The target is a transcriptional regulator of the RrF2 family from Hyphomicrobiales. Its binding site combines helices, strands and loops, with an exposed tryptophan and several arginines.

Target sequence: MIDLRYPTALQIVLSLAVARESGQRCTSGELAEGLGANPVLVRKLLVPLVQRGIVASSIGKNGGVWLARPADEVTLLEVYQASVDDRRLFTVRPNVPPRCVVSRNIDWFVDGLTREAEAQLASLLAGKTIAQALQEMRARDSS

Starting antibody Fv: VH: QVQLQESGPGLVAPSQSLSITCTVSGFSLTSYMVNWVRQPPGKGLEWLGMILSDGSAHYNSALKSRLSISKDNSKSQVFLKMNSLHTDDTARYYCARSYNVFMGYWGQGTTLTVSS VL: DIVLTQSPASLSASVGETVTITCRASGNIDINVAWYQQKQGKSPQLLVYYADNLADGVPSRFSGSGSGTQYSLKINSLQPEDFGSYYCQHAYRFPSTFGGGTKLEIK

Predicted starting complex, target first:
């Protein structure tokens, strides 16, 4: 089962970073259409993105969806954390009977592995901003 | 319901350090940002800084060399630390939860007096 | 840093009048502005965010407007409970700053 939450959230934020450069705003529907994404998924992802101060959303004559902070102040980690909410990178299988050395210790081992993997992922993603990611994409595109 | 409450030492001598705790309830520190704001007696509001949901912090430019903002998500606490206090740091100190990128929910504030 | 200049610094008006408070930014803040009300001895309260959105529970006699570097808070039909201090704040980029405030007094 492929999880598209982070790729979709990242594309939302990158697209809004481009729109911010020209002062443009979009509706959530226009955003979903431009990404070719499920509009329900887009609206779902916008909630934590707004709560975390990455994206702005409002009704009214200045309404729509836009990037809440400059792209050089938003990290890939912030976008990732908004997209996963409170979910862990790995989870343990539920209801494993404690019958052997493996089944008695697997939860401890997976938890330790998950913490380490999450720490390394966070270090990787915290090192890059949306502005830097966009710059890399533009450099590749103009080669 | 969203609540924030500041607690601090009340009175501190000059050159010492300040530590104020903001205890929050009704929301998760992993989902929202928290701001710190102070107000000297009879004066306006001064933004001190904020901590983002990911734990990174940003500070008032004039104060950043003396400020540190951190949090403990499991205890629902945000901490403001300020070194090398001056009498000019006498103020009411507030914490506030984000509403979008602004401050929608405020604590009652706690008064700090810096005096010998 | 972006500096917010609020005017007037103080204002006296009668109940029923309409007042306008202005906030000028030293650089473009692109509607990333909020207005707060602070009554004597109380914590500030959010009135307006993103220039023209009323916060929940704020009476419709309050309105915000503006773009670029120029923003305003308007209070129609001033009520006795509206006196106090008003502050603008930008959150366009770090660091955030407040305006110097406007004290609204009832004549």

Residues are numbered sequentially along each chain, and those marked VH or VL belong to the binder. All structures and effects on binding are computed from models of the interface, not measured.

At the start, VH T30, Y32, M33, S53 and V101 gather around target Q51, R52 and G53. VL I31 and Y50 rest against target W66, and VL D30 forms a salt bridge with target R25. VL Y92, R93 and F94 cover target R20 and parts of the stretch from R69 to E73.

## Variant 1: VH N100Q and VL N53T

At first look, VH N100Q with VL N53T seems to help predicted binding. Both asparagines only graze the target. In CDR-H3, VH Q100 carries the same amide one methylene farther out, meeting target V50 and hydrogen bonding to the backbone of S57. In CDR-L2, VL T53 hydrogen bonds to target S58. Either change could account for the gain, and both enter the parent, the best design so far.

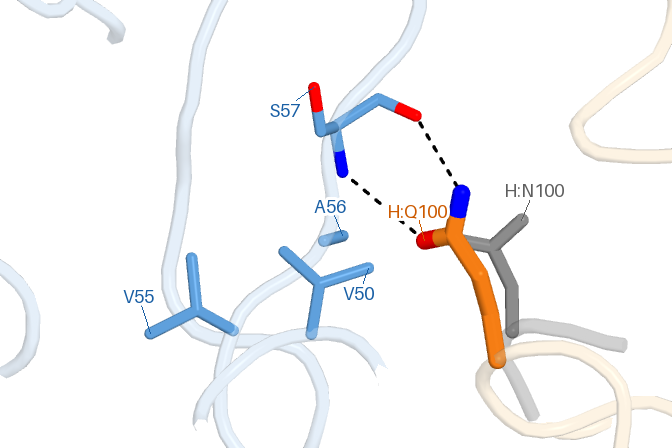
VH N100Q near target V50, A56 and S57, with the old side chain gray, the new one orange and target residues blue. These views use one predicted model apiece and draw its polar contacts as dashes; the discussion ignores those that don't recur across predictions.

## Variant 2: VH V101E and VL D30S

Within the binding loops, VH V101E with VL D30S strongly disfavors predicted binding. In the parent, VH V101 lies against target G53, while VL D30 holds target R25 by a salt bridge and a backbone hydrogen bond. The variant yields no reliable pose. Placing a charge at a nonpolar contact and removing one that pairs with arginine are both plausible costs. The parent is kept.

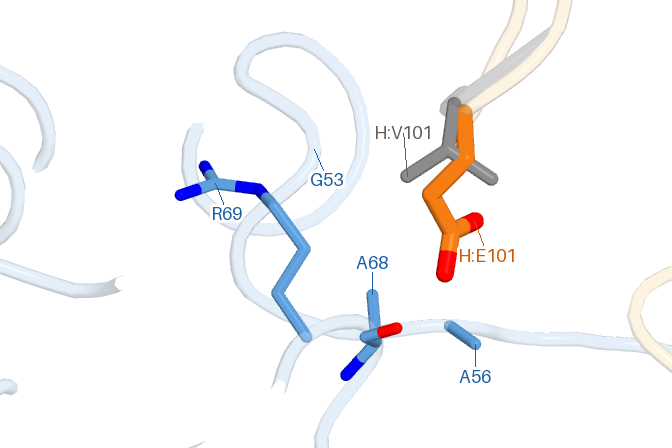
VH V101E, overlaid on the parent's pose, near target G53, A68 and R69.

## Variant 3: VH T30D and VH Q100Y

When VH T30D and Q100Y are modeled, the complex is greatly destabilized, and its geometry becomes uncertain. In the parent, VH T30 makes a backbone hydrogen bond to target R52, which aspartate could in principle retain. A rigid tyrosine ring may be unable to reproduce the bond from VH Q100 to target S57, although the two effects cannot be separated. Neither change is kept.

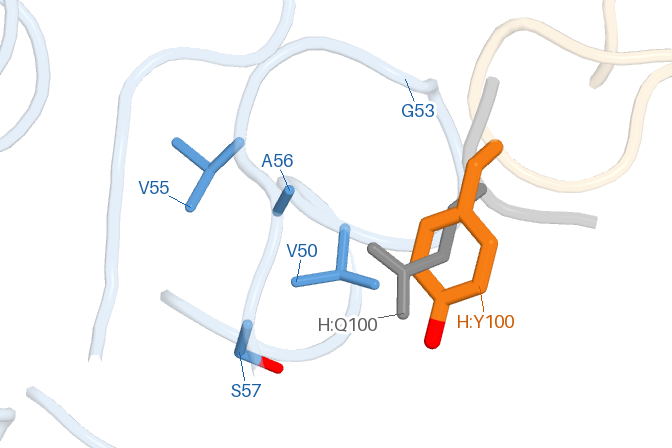
VH Q100Y near target V50, A56 and S57.

## Variant 4: VH S31D and VL I31L

For VH S31D with VL I31L, the computed call is much worse. VH position 31 only brushes target Q51 and R52 with either side chain. In CDR-L1, however, VL I31 fits against target R25, N62 and W66, whereas leucine skims the first two and leaves the tryptophan. Neighboring VL D30 also loses both bonds to target R25. These losses suggest a disturbed CDR-L1, and the parent stands.

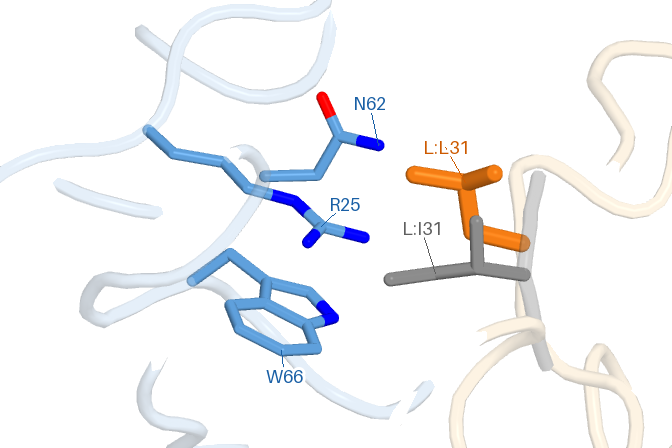
VL I31L near target R25, N62 and W66.

## Variant 5: VL Y50H

With VL Y50H, predicted affinity for the target improves. The CDR-L2 tyrosine touches target A56 and W66, and histidine keeps only the contact with W66. A smaller aromatic ring may sit more comfortably against these strands, but the contacts alone do not explain the gain. The change joins the parent.

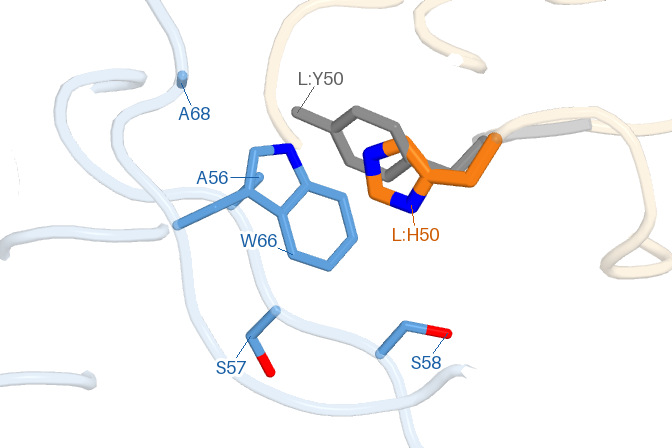
VL Y50H near target A56, W66 and A68.

## Variant 6: VH S53H and VL N32Y

Consider VH S53H with VL N32Y: relative to the parent, predicted affinity is raised. In CDR-H2, histidine gives up serine's hydrogen bond to target R52 but stays against that residue and bonds to target Q81. In CDR-L1, an asparagine that scarcely reaches the target becomes a tyrosine lying along target A68, R69 and P70 and hydrogen bonding to the backbone of L67. Both larger side chains may contribute by spanning gaps.

The pose also shifts. VH V101 gains target A68 and R69, VH M33 loosens its contacts, and VH D54 leaves the like charge of target E78. VL D30 and I31 now face target R20, while VL D52 and T53 engage target R25. Both changes are carried forward.

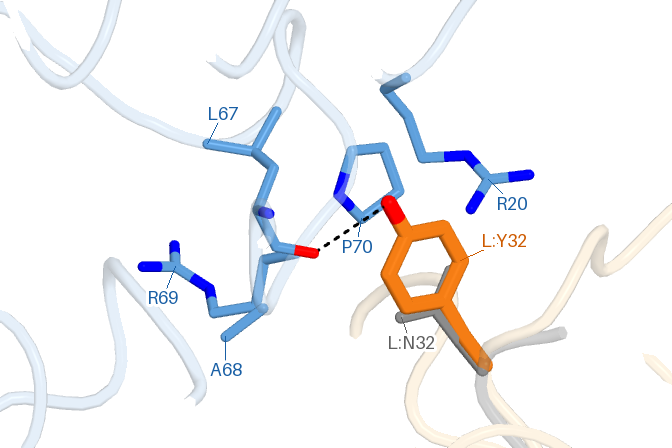
VL N32Y near target L67, A68, R69 and P70, with the earlier binder overlaid on the new pose.

## Variant 7: VL H50Y

A check of the reversal VL H50Y suggests that it hurts predicted binding badly. In the shifted pose, histidine nestles against target W66 and A68, hydrogen bonding to W66 and the backbone of A68. Tyrosine touches target A56 and W66 but makes neither bond. The bonds from VH H53 to target Q81 and from VL T53 to target R25 also vanish. The compact, polar ring apparently fits better, and histidine stays.

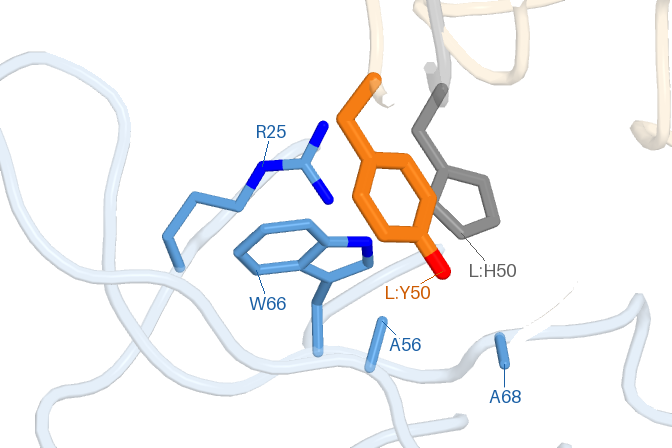
VL H50Y near target A56, W66 and A68.

## Variant 8: VL I31K and VL D52S

In CDR-L1 and CDR-L2, VL I31K with D52S strongly disfavors modeled binding. The isoleucine's packing against target R20 and the aspartate's salt bridge to target R25 are lost, and neither replacement finds a lasting partner. Both changes make the binder more positive beside two arginines, which is probably unfavorable. New contacts from VL Y32 to target R20 do not compensate, and the parent remains.

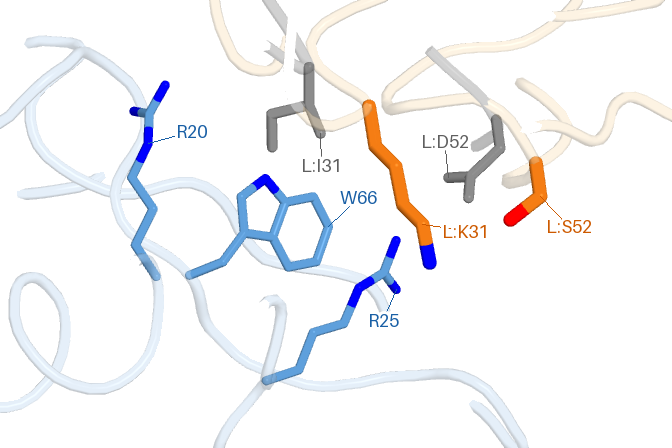
VL I31K and D52S near target R20, R25 and W66.

## Variant 9: VH V101A and VL Y92L

Modeling VH V101A with VL Y92L sharply destabilizes the complex and gives no dependable pose. In the parent, VH V101 contacts target G53, A68 and R69, and VL Y92 in CDR-L3 rests on target P70. Alanine removes two methyl groups, and leucine removes a ring well suited to proline, so lost packing at either site could be responsible. Both changes are dropped.

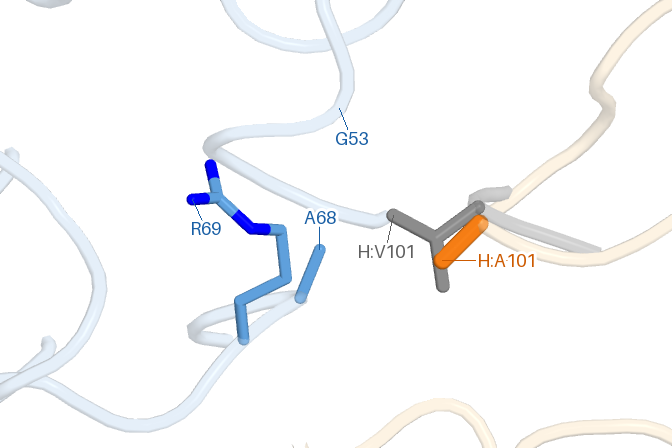
VH V101A, overlaid on the parent's pose, near target G53, A68 and R69.

## Variant 10: VL F94I

For VL F94I, the predicted result is little or no difference. By now this CDR-L3 phenylalanine only grazes target E73, so there is probably little to lose when isoleucine makes no persistent contact. Adjacent VL R93 gains salt bridges to target D72 and E73 without a net benefit. The parent keeps phenylalanine.

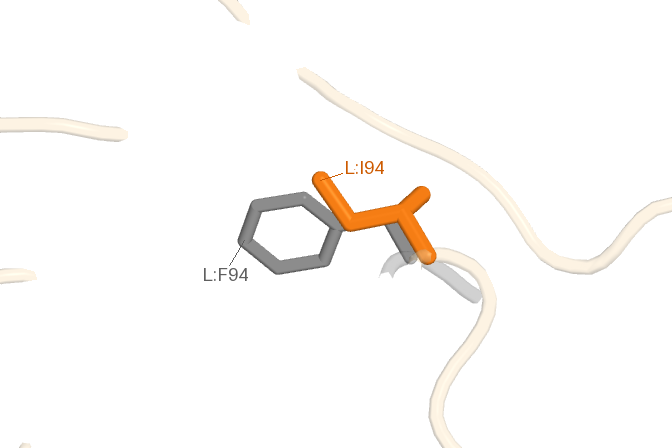
VL F94I, with no target residue close enough to be drawn.

## Variant 11: VL H50L and VL R93V

With VL H50L and R93V, predicted affinity worsens greatly, and the binder cannot be placed with confidence. Leucine's side chain cannot form the hydrogen bonds that VL H50 makes to target W66 and A68. Valine lacks the reach and charge of VL R93, which lies against target E73. Variant 7 makes the loss of histidine a likely cause, without clearing the second change. Neither is adopted.

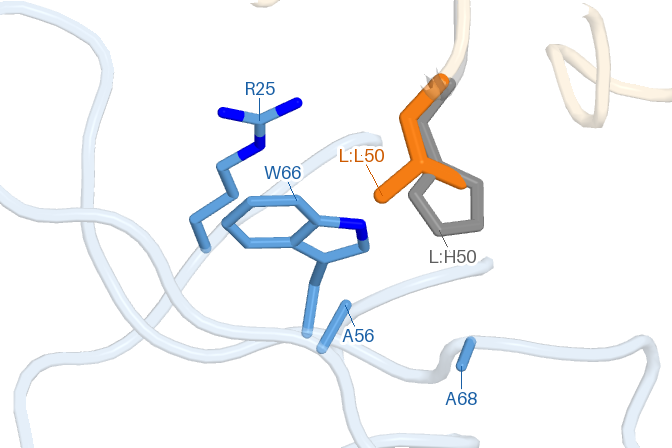
VL H50L, overlaid on the parent's pose, near target A56, W66 and A68.

## Variant 12: VH M33G and VL I31R

Take VH M33G with VL I31R: expected affinity falls far below the parent's, and no trustworthy pose emerges. VH M33 has only marginal contact with target R52 and G53, though glycine could loosen CDR-H1. Arginine replaces the nonpolar VL I31 beside target R20, where like charges may repel. The cause remains unresolved, and the parent is retained.

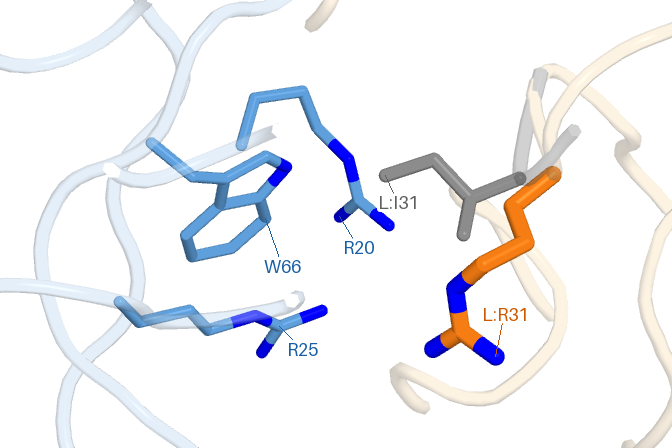
VL I31R, overlaid on the parent's pose, near target R20, R25 and W66.

## Variant 13: VL I31L

On its own, VL I31L seems to hurt predicted binding severely. Isoleucine lies against target R20, while the leucine variant has no well-defined pose. The two side chains have the same size and differ in where they branch, so shape appears to matter here. Charge therefore need not be the whole explanation for variants 8 and 12. Isoleucine stays.

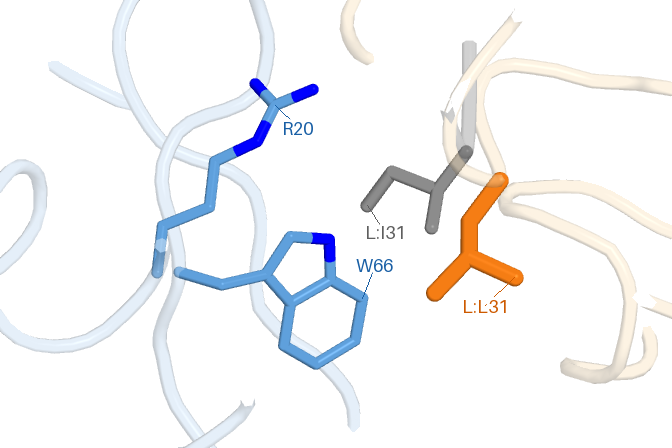
VL I31L near target R20 and W66.

## Variant 14: VH T30A

Within CDR-H1, VH T30A has a roughly neutral influence on predicted binding. Alanine preserves the backbone hydrogen bond to target R52, which suggests that threonine's side chain adds little. The parent is unchanged.

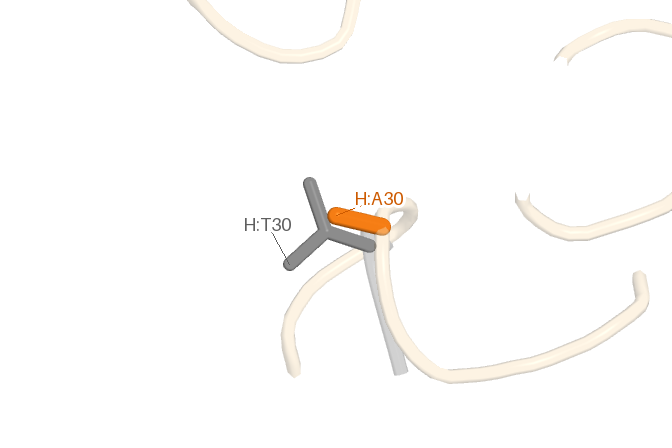
VH T30A, with no target residue near enough to be shown.

## Variant 15: VH S31Y

When VH S31Y is modeled, the complex is destabilized. Serine lightly touches target Q51 and R52, whereas tyrosine settles against Q51, and VL R93 gains a salt bridge to target E73. These added contacts do not explain the loss. Serine is kept.

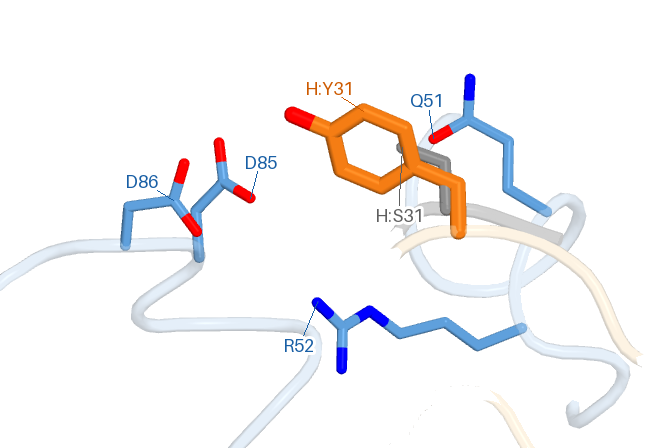
VH S31Y near target Q51, R52, D85 and D86.

## The resulting design

The best design is variant 6, which carries VH S53H and N100Q with VL N32Y, Y50H and N53T. Its interface is modeled with confidence, and its predicted binding is far better than that of the starting Fv.

Final sequence: VH: QVQLQESGPGLVAPSQSLSITCTVSGFSLTSYMVNWVRQPPGKGLEWLGMILHDGSAHYNSALKSRLSISKDNSKSQVFLKMNSLHTDDTARYYCARSYQVFMGYWGQGTTLTVSS VL: DIVLTQSPASLSASVGETVTITCRASGNIDIYVAWYQQKQGKSPQLLVYHADTLADGVPSRFSGSGSGTQYSLKINSLQPEDFGSYYCQHAYRFPSTFGGGTKLEIK

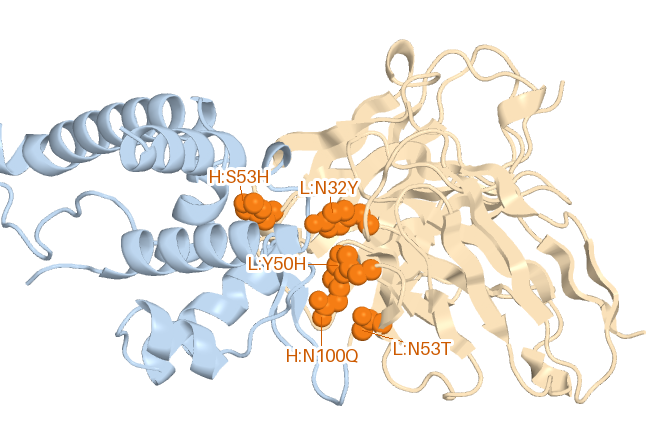
The final complex, with the target pale blue, the binder pale orange and side chains that differ from the start as orange spheres.

The predictions favor a close fit along target W66 to P70. A small, hydrogen-bonding ring at VL H50 has the most direct support. Tyrosines at VL 32 and 92 and a compact nonpolar residue at VH 101 complete this patch, although their changes are tested only in pairs. At target R20 and R25, the favored arrangement is the β-branched VL I31, the acidic VL D30 and D52, and the hydroxyl of VL T53. Elsewhere, polar side chains with enough reach link VH Q100 to the backbone of target S57 and VH H53 to target Q81.

The predictions disfavor tyrosine at VL 50 or VH 31, and even leucine at VL 31. Paired changes also caution against added positive charge near target R20 and R25, a charged or smaller residue at VH 101, and a bulky ring at VH 100. VH 30 tolerates alanine and VL 94 tolerates isoleucine, while extra salt bridges from VL R93 come with no predicted gain.